# An antibody Fv against an Hpt domain-containing protein

The surface covered by this antibody is mostly helical, with nonpolar and aromatic side chains lying among charged ones. It belongs to an Hpt domain-containing protein from Bdellovibrionota. All structures and binding effects here are computed rather than measured.

Target: MKKMTIRIPSEMADIAPAYLEKRKRDLEGLKDALNRKDFEFISKLAHKTKGTAGGYGFTEMGNLAKALELAAKSGNYAETDEAFGHFHCHVESVEIEAQRFMSGTPRKV

Starting Fv: VH: QVQLVQSGAEVKKPGASVKVSCKASGYNFLLGNHHWVRQAPGQRLEWMGDILTLDGDTGYNQKFKGRVTITRDTSASTAYMELSSLRSEDTAVYYCARIVWYAFRSWGQGTLVTVSS VL: DIVMTQSPLSLPVTPGEPASISCRSRQSFLDSKIIKTLAWYLQKPGQSPQLLIYKASNRESGVPDRFSGSGSGTDFTLKISRVEAEDVGVYYCFQRVLDIITFGGGTKLEIK

Numbering is sequential along each chain. HC and LC mark the binder's heavy and light chains, and residues without either label belong to the target. The starting Fv is the first working design.

## The heavy-chain loops over the target helices

Design 1 combines HC p.Gly32Thr, p.Leu52Pro and p.Arg105Thr with LC p.Tyr54Val. HC Leu52 lies against target Ile15, Tyr19, Lys22 and Tyr56, while the others make little or no contact. The set yields a binder predicted to grip far less firmly. No reliable pose emerges, and proline may distort a central part of CDR-H2.

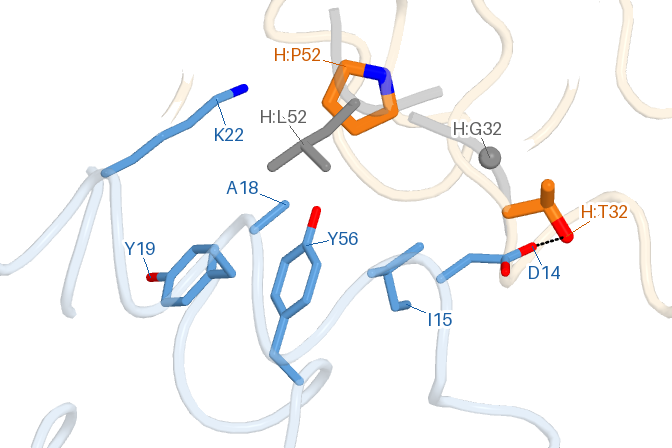
HC p.Leu52Pro and p.Gly32Thr near target Ile15, Tyr19 and Tyr56, with old side chains gray, new ones orange and target residues blue. The close-ups each come from a single predicted structure, whose polar contacts are dashed; some don't hold up in repeat predictions, and the text doesn't count them.

Design 2 carries HC p.Leu52Ala, p.Asp55Leu and p.Trp101Tyr, plus LC p.Ser32Lys away from the target. Besides HC Leu52, this replaces HC Asp55, which hydrogen-bonds to Tyr56, and HC Trp101, which covers Ala13, Pro17, Ile96 and Phe101. With these mutations, the modelled hold is much weaker. The pose is uncertain, plausibly because several supports change together.

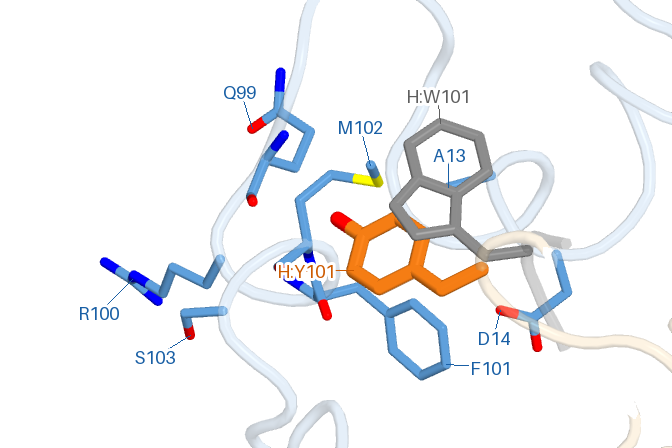
HC p.Trp101Tyr, superposed on the working design, near target Ala13, Asp14 and Phe101.

Design 3 changes four HC residues: p.Leu31Lys beside Glu11 and Met12, p.Leu54Tyr on Tyr56, p.Asp57Glu at salt bridges to Arg23 and Lys48, and p.Tyr102Phe on Pro17. What follows is a predicted enhancement, and this becomes the working design. HC Tyr54 adds contact with Gly55, HC Phe102 reaches Glu21, and HC Glu57 trades the Lys48 bridge for packing on Lys22. Broader packing may explain the gain, although no mutation is isolated.

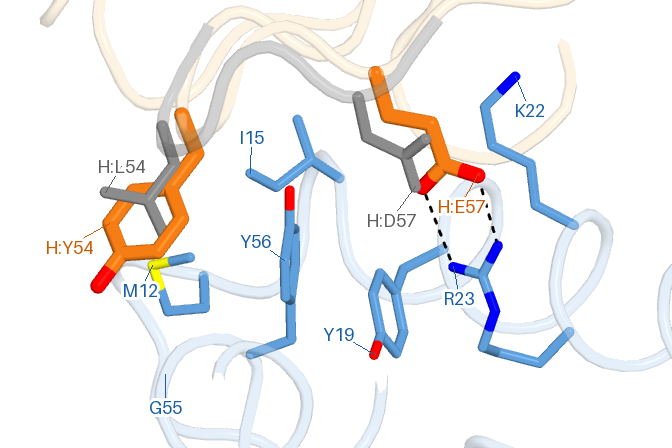
HC p.Asp57Glu and p.Leu54Tyr with target Lys22, Arg23, Gly55 and Tyr56.

Design 4 introduces HC p.Asn33Ala, p.Tyr54His and p.Asp55Ser with LC p.Asp99Leu. The old HC residues touch Ala18 and the Thr52, Gly55 and Tyr56 patch, and LC Asp99 pairs with Lys22. The computed change in binding is a large decrease. No dependable pose is found, and the smaller HC side chains may leave those surfaces poorly covered.

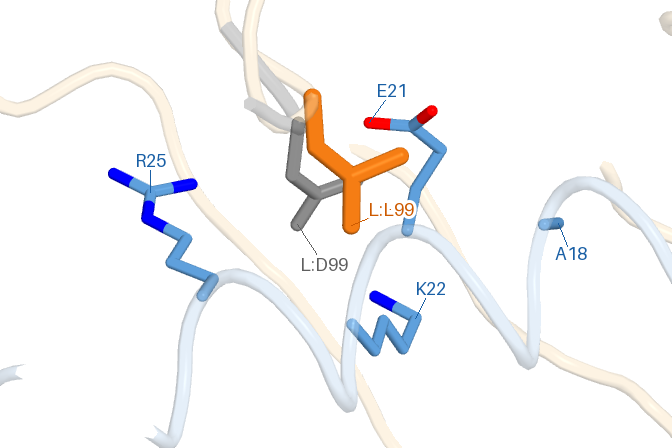
LC p.Asp99Leu near target Glu21, Lys22 and Arg25.

Design 5 makes HC p.Lys31Glu, p.Gly32Leu, p.Asp55Glu and p.Phe102Ala, at positions meeting Glu11 and Met12, grazing Ile15, bonding to Tyr56, and covering Pro17 and Glu21, respectively. In this variant, predicted recognition is much poorer. HC Glu55 keeps the hydrogen bond, but HC Ala102 loses contact and HC Glu31 leaves Met12. Lost packing and an acid beside Glu11 are likely costs.

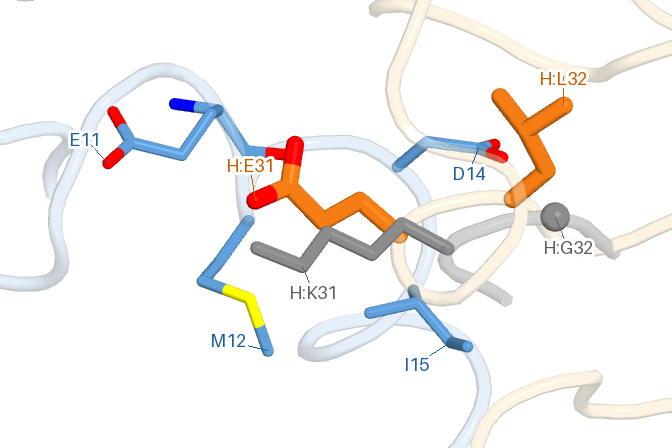
HC p.Lys31Glu and p.Gly32Leu near target Glu11, Met12 and Ile15.

## The CDR3 loops and their neighbours

Design 6 joins HC p.Gly32Ser to LC p.Ile35Asn, p.Tyr54Trp and p.Asp99Gly. HC Gly32 grazes Ile15, LC Ile35 has no steady contact, LC Tyr54 touches Val109, and LC Asp99 bridges to Lys22. The result is a binder predicted to grip more firmly, and it becomes the working design. The Lys22 bridge and Val109 contact disappear, while LC Arg96 pairs with Glu21 and HC Leu52 reaches Ala18. Removing an acid beside Glu21 may let the loops settle better.

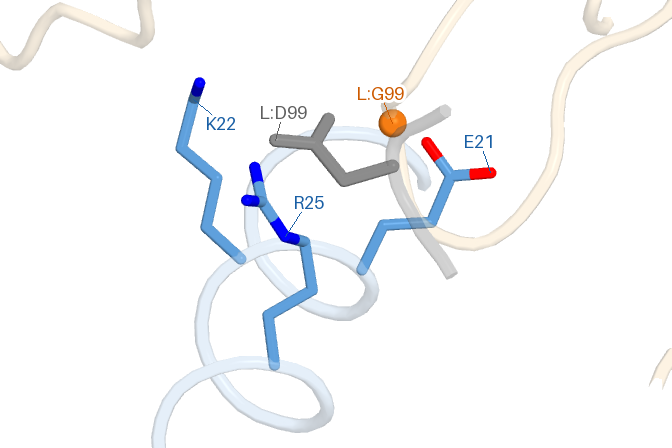
LC p.Asp99Gly near target Glu21, Lys22 and Arg25.

Design 7 comprises HC p.Asn33Leu on Ala18, p.Thr58Ile at the margin of Lys22, and p.Arg98Thr at a salt bridge to Asp14. With these, the binder is expected to hold far less firmly. The bridge is lost and the pose shifts, bringing HC Glu57 near the like-charged Asp26. HC Leu33 reaches Glu21, but contacts with Met12 and Gly55 vanish elsewhere, suggesting a poorer overall fit.

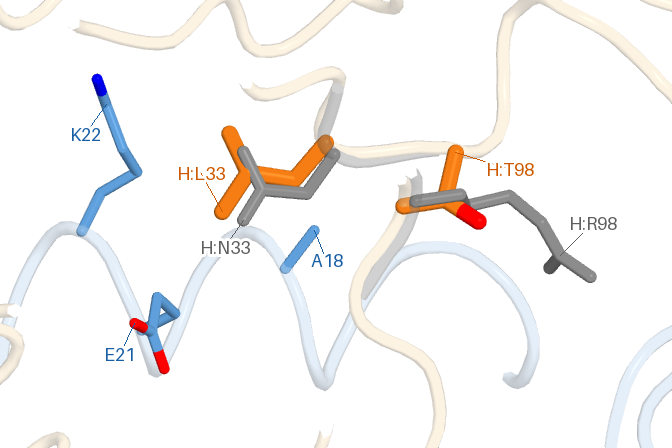
HC p.Asn33Leu and p.Arg98Thr, with old and new binders superposed, near target Ala18, Glu21 and Lys22.

Design 8 alters the HC by p.Asp55Thr, p.Arg98Ala, p.Ile99Pro and p.Phe102Leu. The old residues respectively bond to Tyr56, pair with Asp14, graze Asp14 and cover Pro17. A severe impairment is predicted. HC Leu102 still meets Pro17, so the missing Tyr56 bond and Asp14 bridge are likelier causes, perhaps with strain from proline.

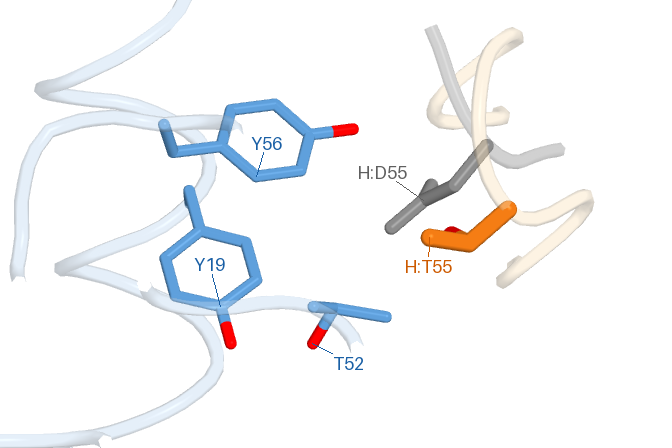
HC p.Asp55Thr near target Tyr19, Thr52 and Tyr56.

Design 9 has HC p.Lys31Leu, p.Thr53Phe and p.Trp101Tyr. Here HC Lys31 bridges to Glu11, HC Thr53 brushes Ile15, and HC Trp101 rests on Val109. Computed binding decreases. HC Leu31 keeps the packing on Glu11 and Met12 but cannot pair charges, and HC Tyr101 meets Arg107 instead of Val109. Either difference could contribute.

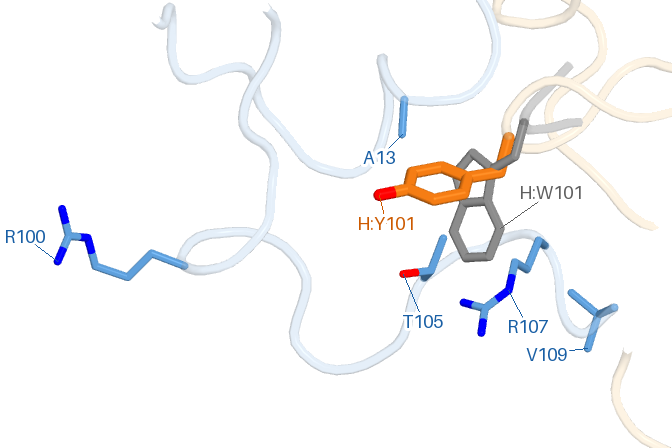
HC p.Trp101Tyr near target Ala13, Arg107 and Val109.

## The patch around Thr52 and Tyr56

Design 10 combines HC p.Ser32Thr and p.Asp55Pro with LC p.Arg96Ser. HC Ser32 grazes Ile15, HC Asp55 engages Thr52 and Tyr56, and LC Arg96 pairs with Glu21. Modelled recognition is poorer than in the working design. The pose moves, the Glu21 bridge goes, and HC Pro55 keeps only Thr52. Proline cannot supply the hydrogen bond to Tyr56, which may matter even though HC Tyr54 gains a backbone bond to that residue.

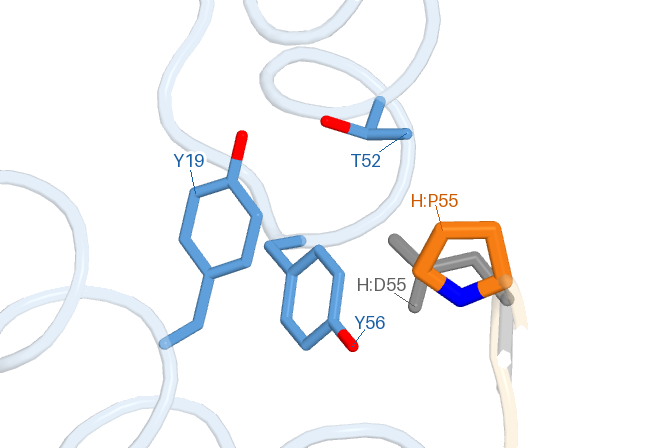
HC p.Asp55Pro near target Tyr19, Thr52 and Tyr56.

Design 11 brings HC p.Asp55Trp at the Tyr56 bond, p.Thr58Phe near Lys22, and p.Phe102Thr on Pro17. These yield a far weaker predicted grip. HC Trp55 reaches Ile15, Tyr19 and the Thr52 backbone but leaves Tyr56, while HC Leu52 loses Ile15 and HC Thr102 loses Pro17. The bulky indole seems to displace existing contacts as it makes its own.

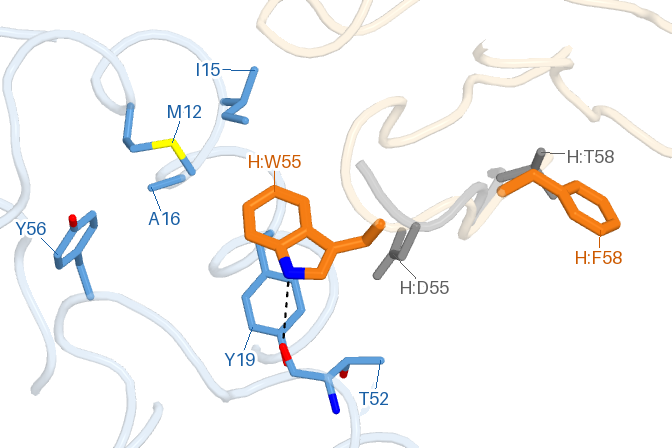
HC p.Asp55Trp and p.Thr58Phe with target Ile15, Tyr19, Thr52 and Tyr56.

Design 12 contains HC p.Asn33Tyr, p.Tyr54His and p.Ile99Leu with LC p.Leu98Val. The old residues meet Ala18, cover Gly55 and Tyr56, graze Asp14, and lie along Lys24 and Arg25, respectively. With them replaced, the computed hold is much weaker. HC Tyr33 adds Lys22, but HC His54 exchanges Gly55 for Ile15 and LC Val98 loses Lys24. Shorter side chains probably cover both edges less well.

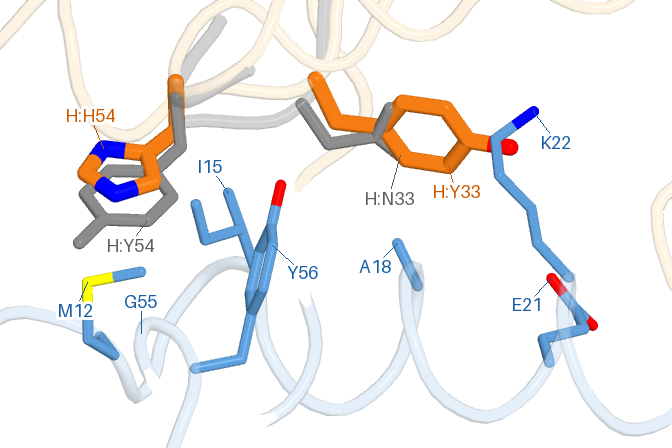
HC p.Tyr54His and p.Asn33Tyr near target Ile15, Ala18, Lys22 and Tyr56.

## The charged edge and the adjoining core

Design 13 changes only the LC, by p.Ser32Met away from the target, p.Arg96Ser at the Glu21 bridge, and p.Leu98Tyr on Lys24 and Arg25. Binding is predicted to be enhanced, and this becomes the working design. LC Tyr98 keeps both contacts and makes a backbone hydrogen bond to Glu21. Its ring may suit the long, basic side chains. The salt bridge proves dispensable here, so LC p.Arg96Ser is unlikely to explain design 10 alone.

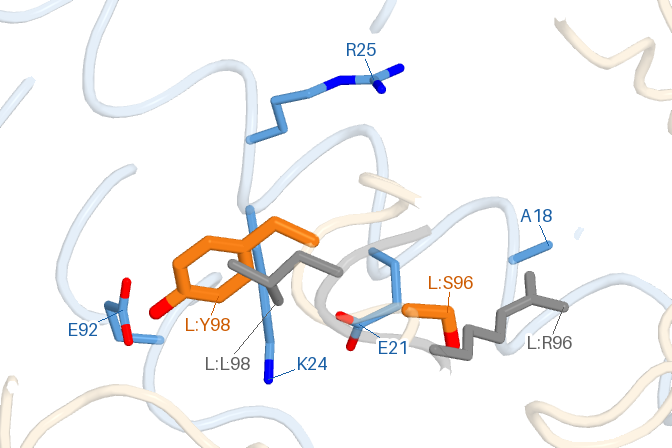
LC p.Leu98Tyr and p.Arg96Ser with target Glu21, Lys24 and Arg25.

Design 14 pairs HC p.Leu52Phe with LC p.Trp54Gly, p.Tyr98Glu and p.Ile100Leu. HC Leu52 sits among Ile15, Tyr19 and Lys22, LC Trp54 now touches Val109, and the other two meet Arg25. Expected binding falls sharply. No trustworthy pose results, perhaps because the core is crowded while two peripheral rings are removed.

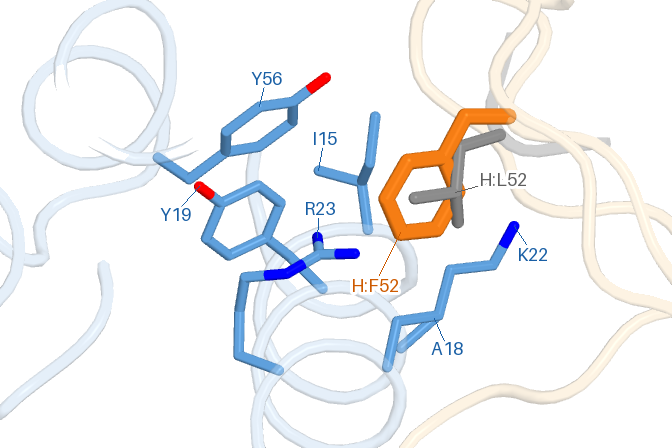
HC p.Leu52Phe near target Ile15, Tyr19, Lys22 and Tyr56.

Design 15 makes HC p.Leu52Ile, p.Asp55His and p.Glu57Thr, replacing the residues that cover Ile15 and Tyr19, bond to Tyr56 and pair with Arg23. Predicted recognition is far poorer. The pose is unresolved, and the simultaneous loss of two acids prevents a verdict on isoleucine itself.

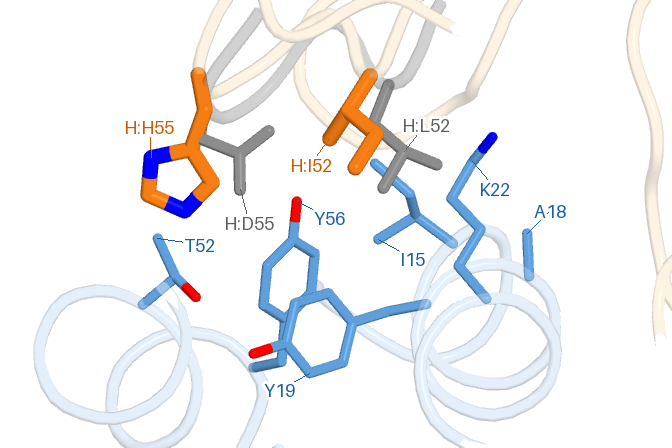
HC p.Leu52Ile and p.Asp55His, superposed on the working design, near target Tyr19, Thr52 and Tyr56.

Design 16 combines HC p.Leu52Glu and p.Asp55Ile, at those same sites, with HC p.Arg98Ile and LC p.Ser96Thr, whose old residues only brush Asp14 and Glu21. This yields a much looser modelled grip. HC Glu52 takes over the Tyr56 bond but abandons Ile15, Tyr19 and Lys22, while HC Ile55 adds Tyr19. The polar and nonpolar roles apparently cannot be swapped.

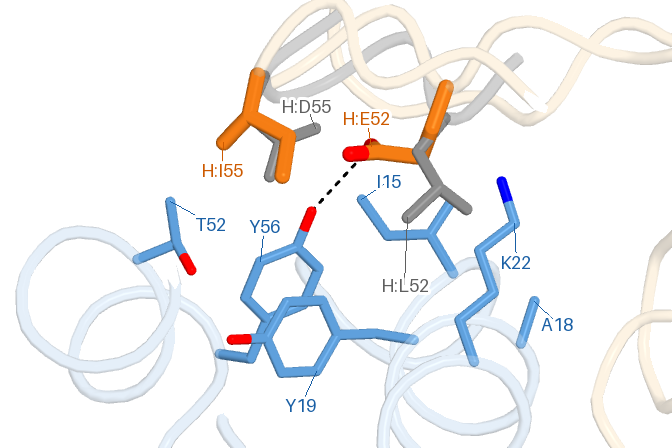
HC p.Leu52Glu and p.Asp55Ile with target Ile15, Tyr19, Thr52 and Tyr56.

Design 17 carries HC p.Gly59Tyr, p.Trp101Thr and p.Phe102Ala with LC p.Tyr98Ile. HC Gly59 grazes Lys22, the HC rings span Pro17, Glu21, Ile96, Ala98 and Val109, and LC Tyr98 lines the charged edge. With these mutations, the predicted hold is far weaker. HC Tyr59 gains Arg25 and LC Ile98 stays on Lys24 and Arg25, but both CDR-H3 positions largely disengage, the probable cause.

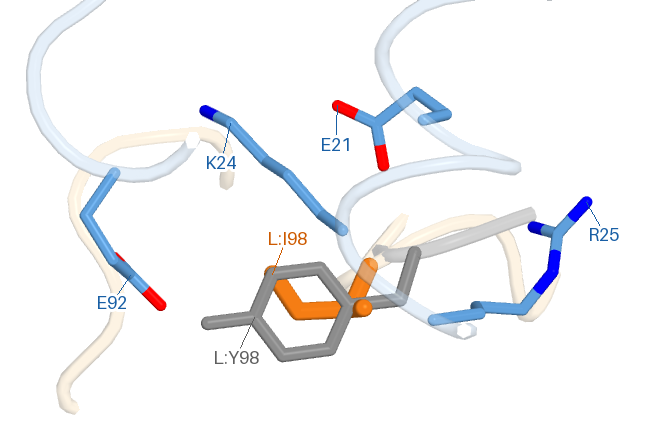
LC p.Tyr98Ile near target Glu21, Lys24 and Arg25.

## What the target wants

The best is design 13, which also carries the mutations of designs 3 and 6. It is predicted to bind far better than the starting Fv, with a confidently modelled interface.

Its sequence: VH: QVQLVQSGAEVKKPGASVKVSCKASGYNFLKSNHHWVRQAPGQRLEWMGDILTYDGETGYNQKFKGRVTITRDTSASTAYMELSSLRSEDTAVYYCARIVWFAFRSWGQGTLVTVSS VL: DIVMTQSPLSLPVTPGEPASISCRSRQSFLDMKINKTLAWYLQKPGQSPQLLIWKASNRESGVPDRFSGSGSGTDFTLKISRVEAEDVGVYYCFQSVYGIITFGGGTKLEIK

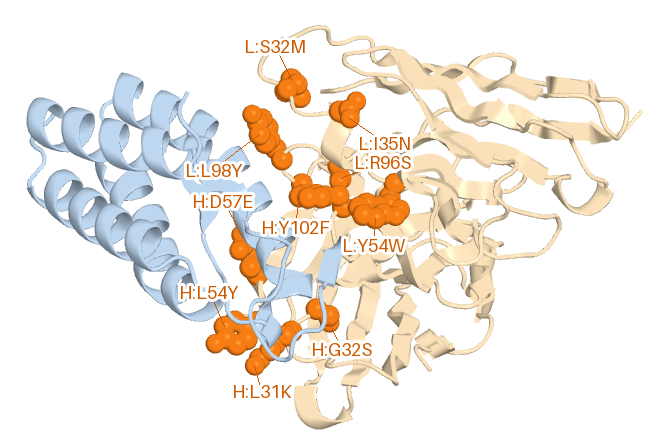
The whole final complex, with the target pale blue, the binder pale orange and changed side chains as orange spheres.

Because mutations come in groups, each preference is an inference. In CDR-H2, the predictions favor nonpolar HC Leu52 against Ile15, Tyr19 and Lys22, aromatic HC Tyr54 over Met12, Gly55 and Tyr56, and short, acidic HC Asp55 bonded to Tyr56. The acids HC Asp50, which is never varied, and HC Glu57 pair with Lys22 and Arg23.

Around this core, they favor large rings: HC Trp101 and Phe102 over Pro17 and its surroundings, and LC Tyr98 along Lys24 and Arg25, supported by LC Ile100. Compact HC Asn33 suits Ala18, and HC Lys31 suits Glu11 and Met12. Salt bridges from LC positions 96 and 99 appear optional.

The predictions argue against replacing HC Leu52, Asp55 or Arg98, shrinking the CDR-H3 rings, or placing an acid beside Glu11.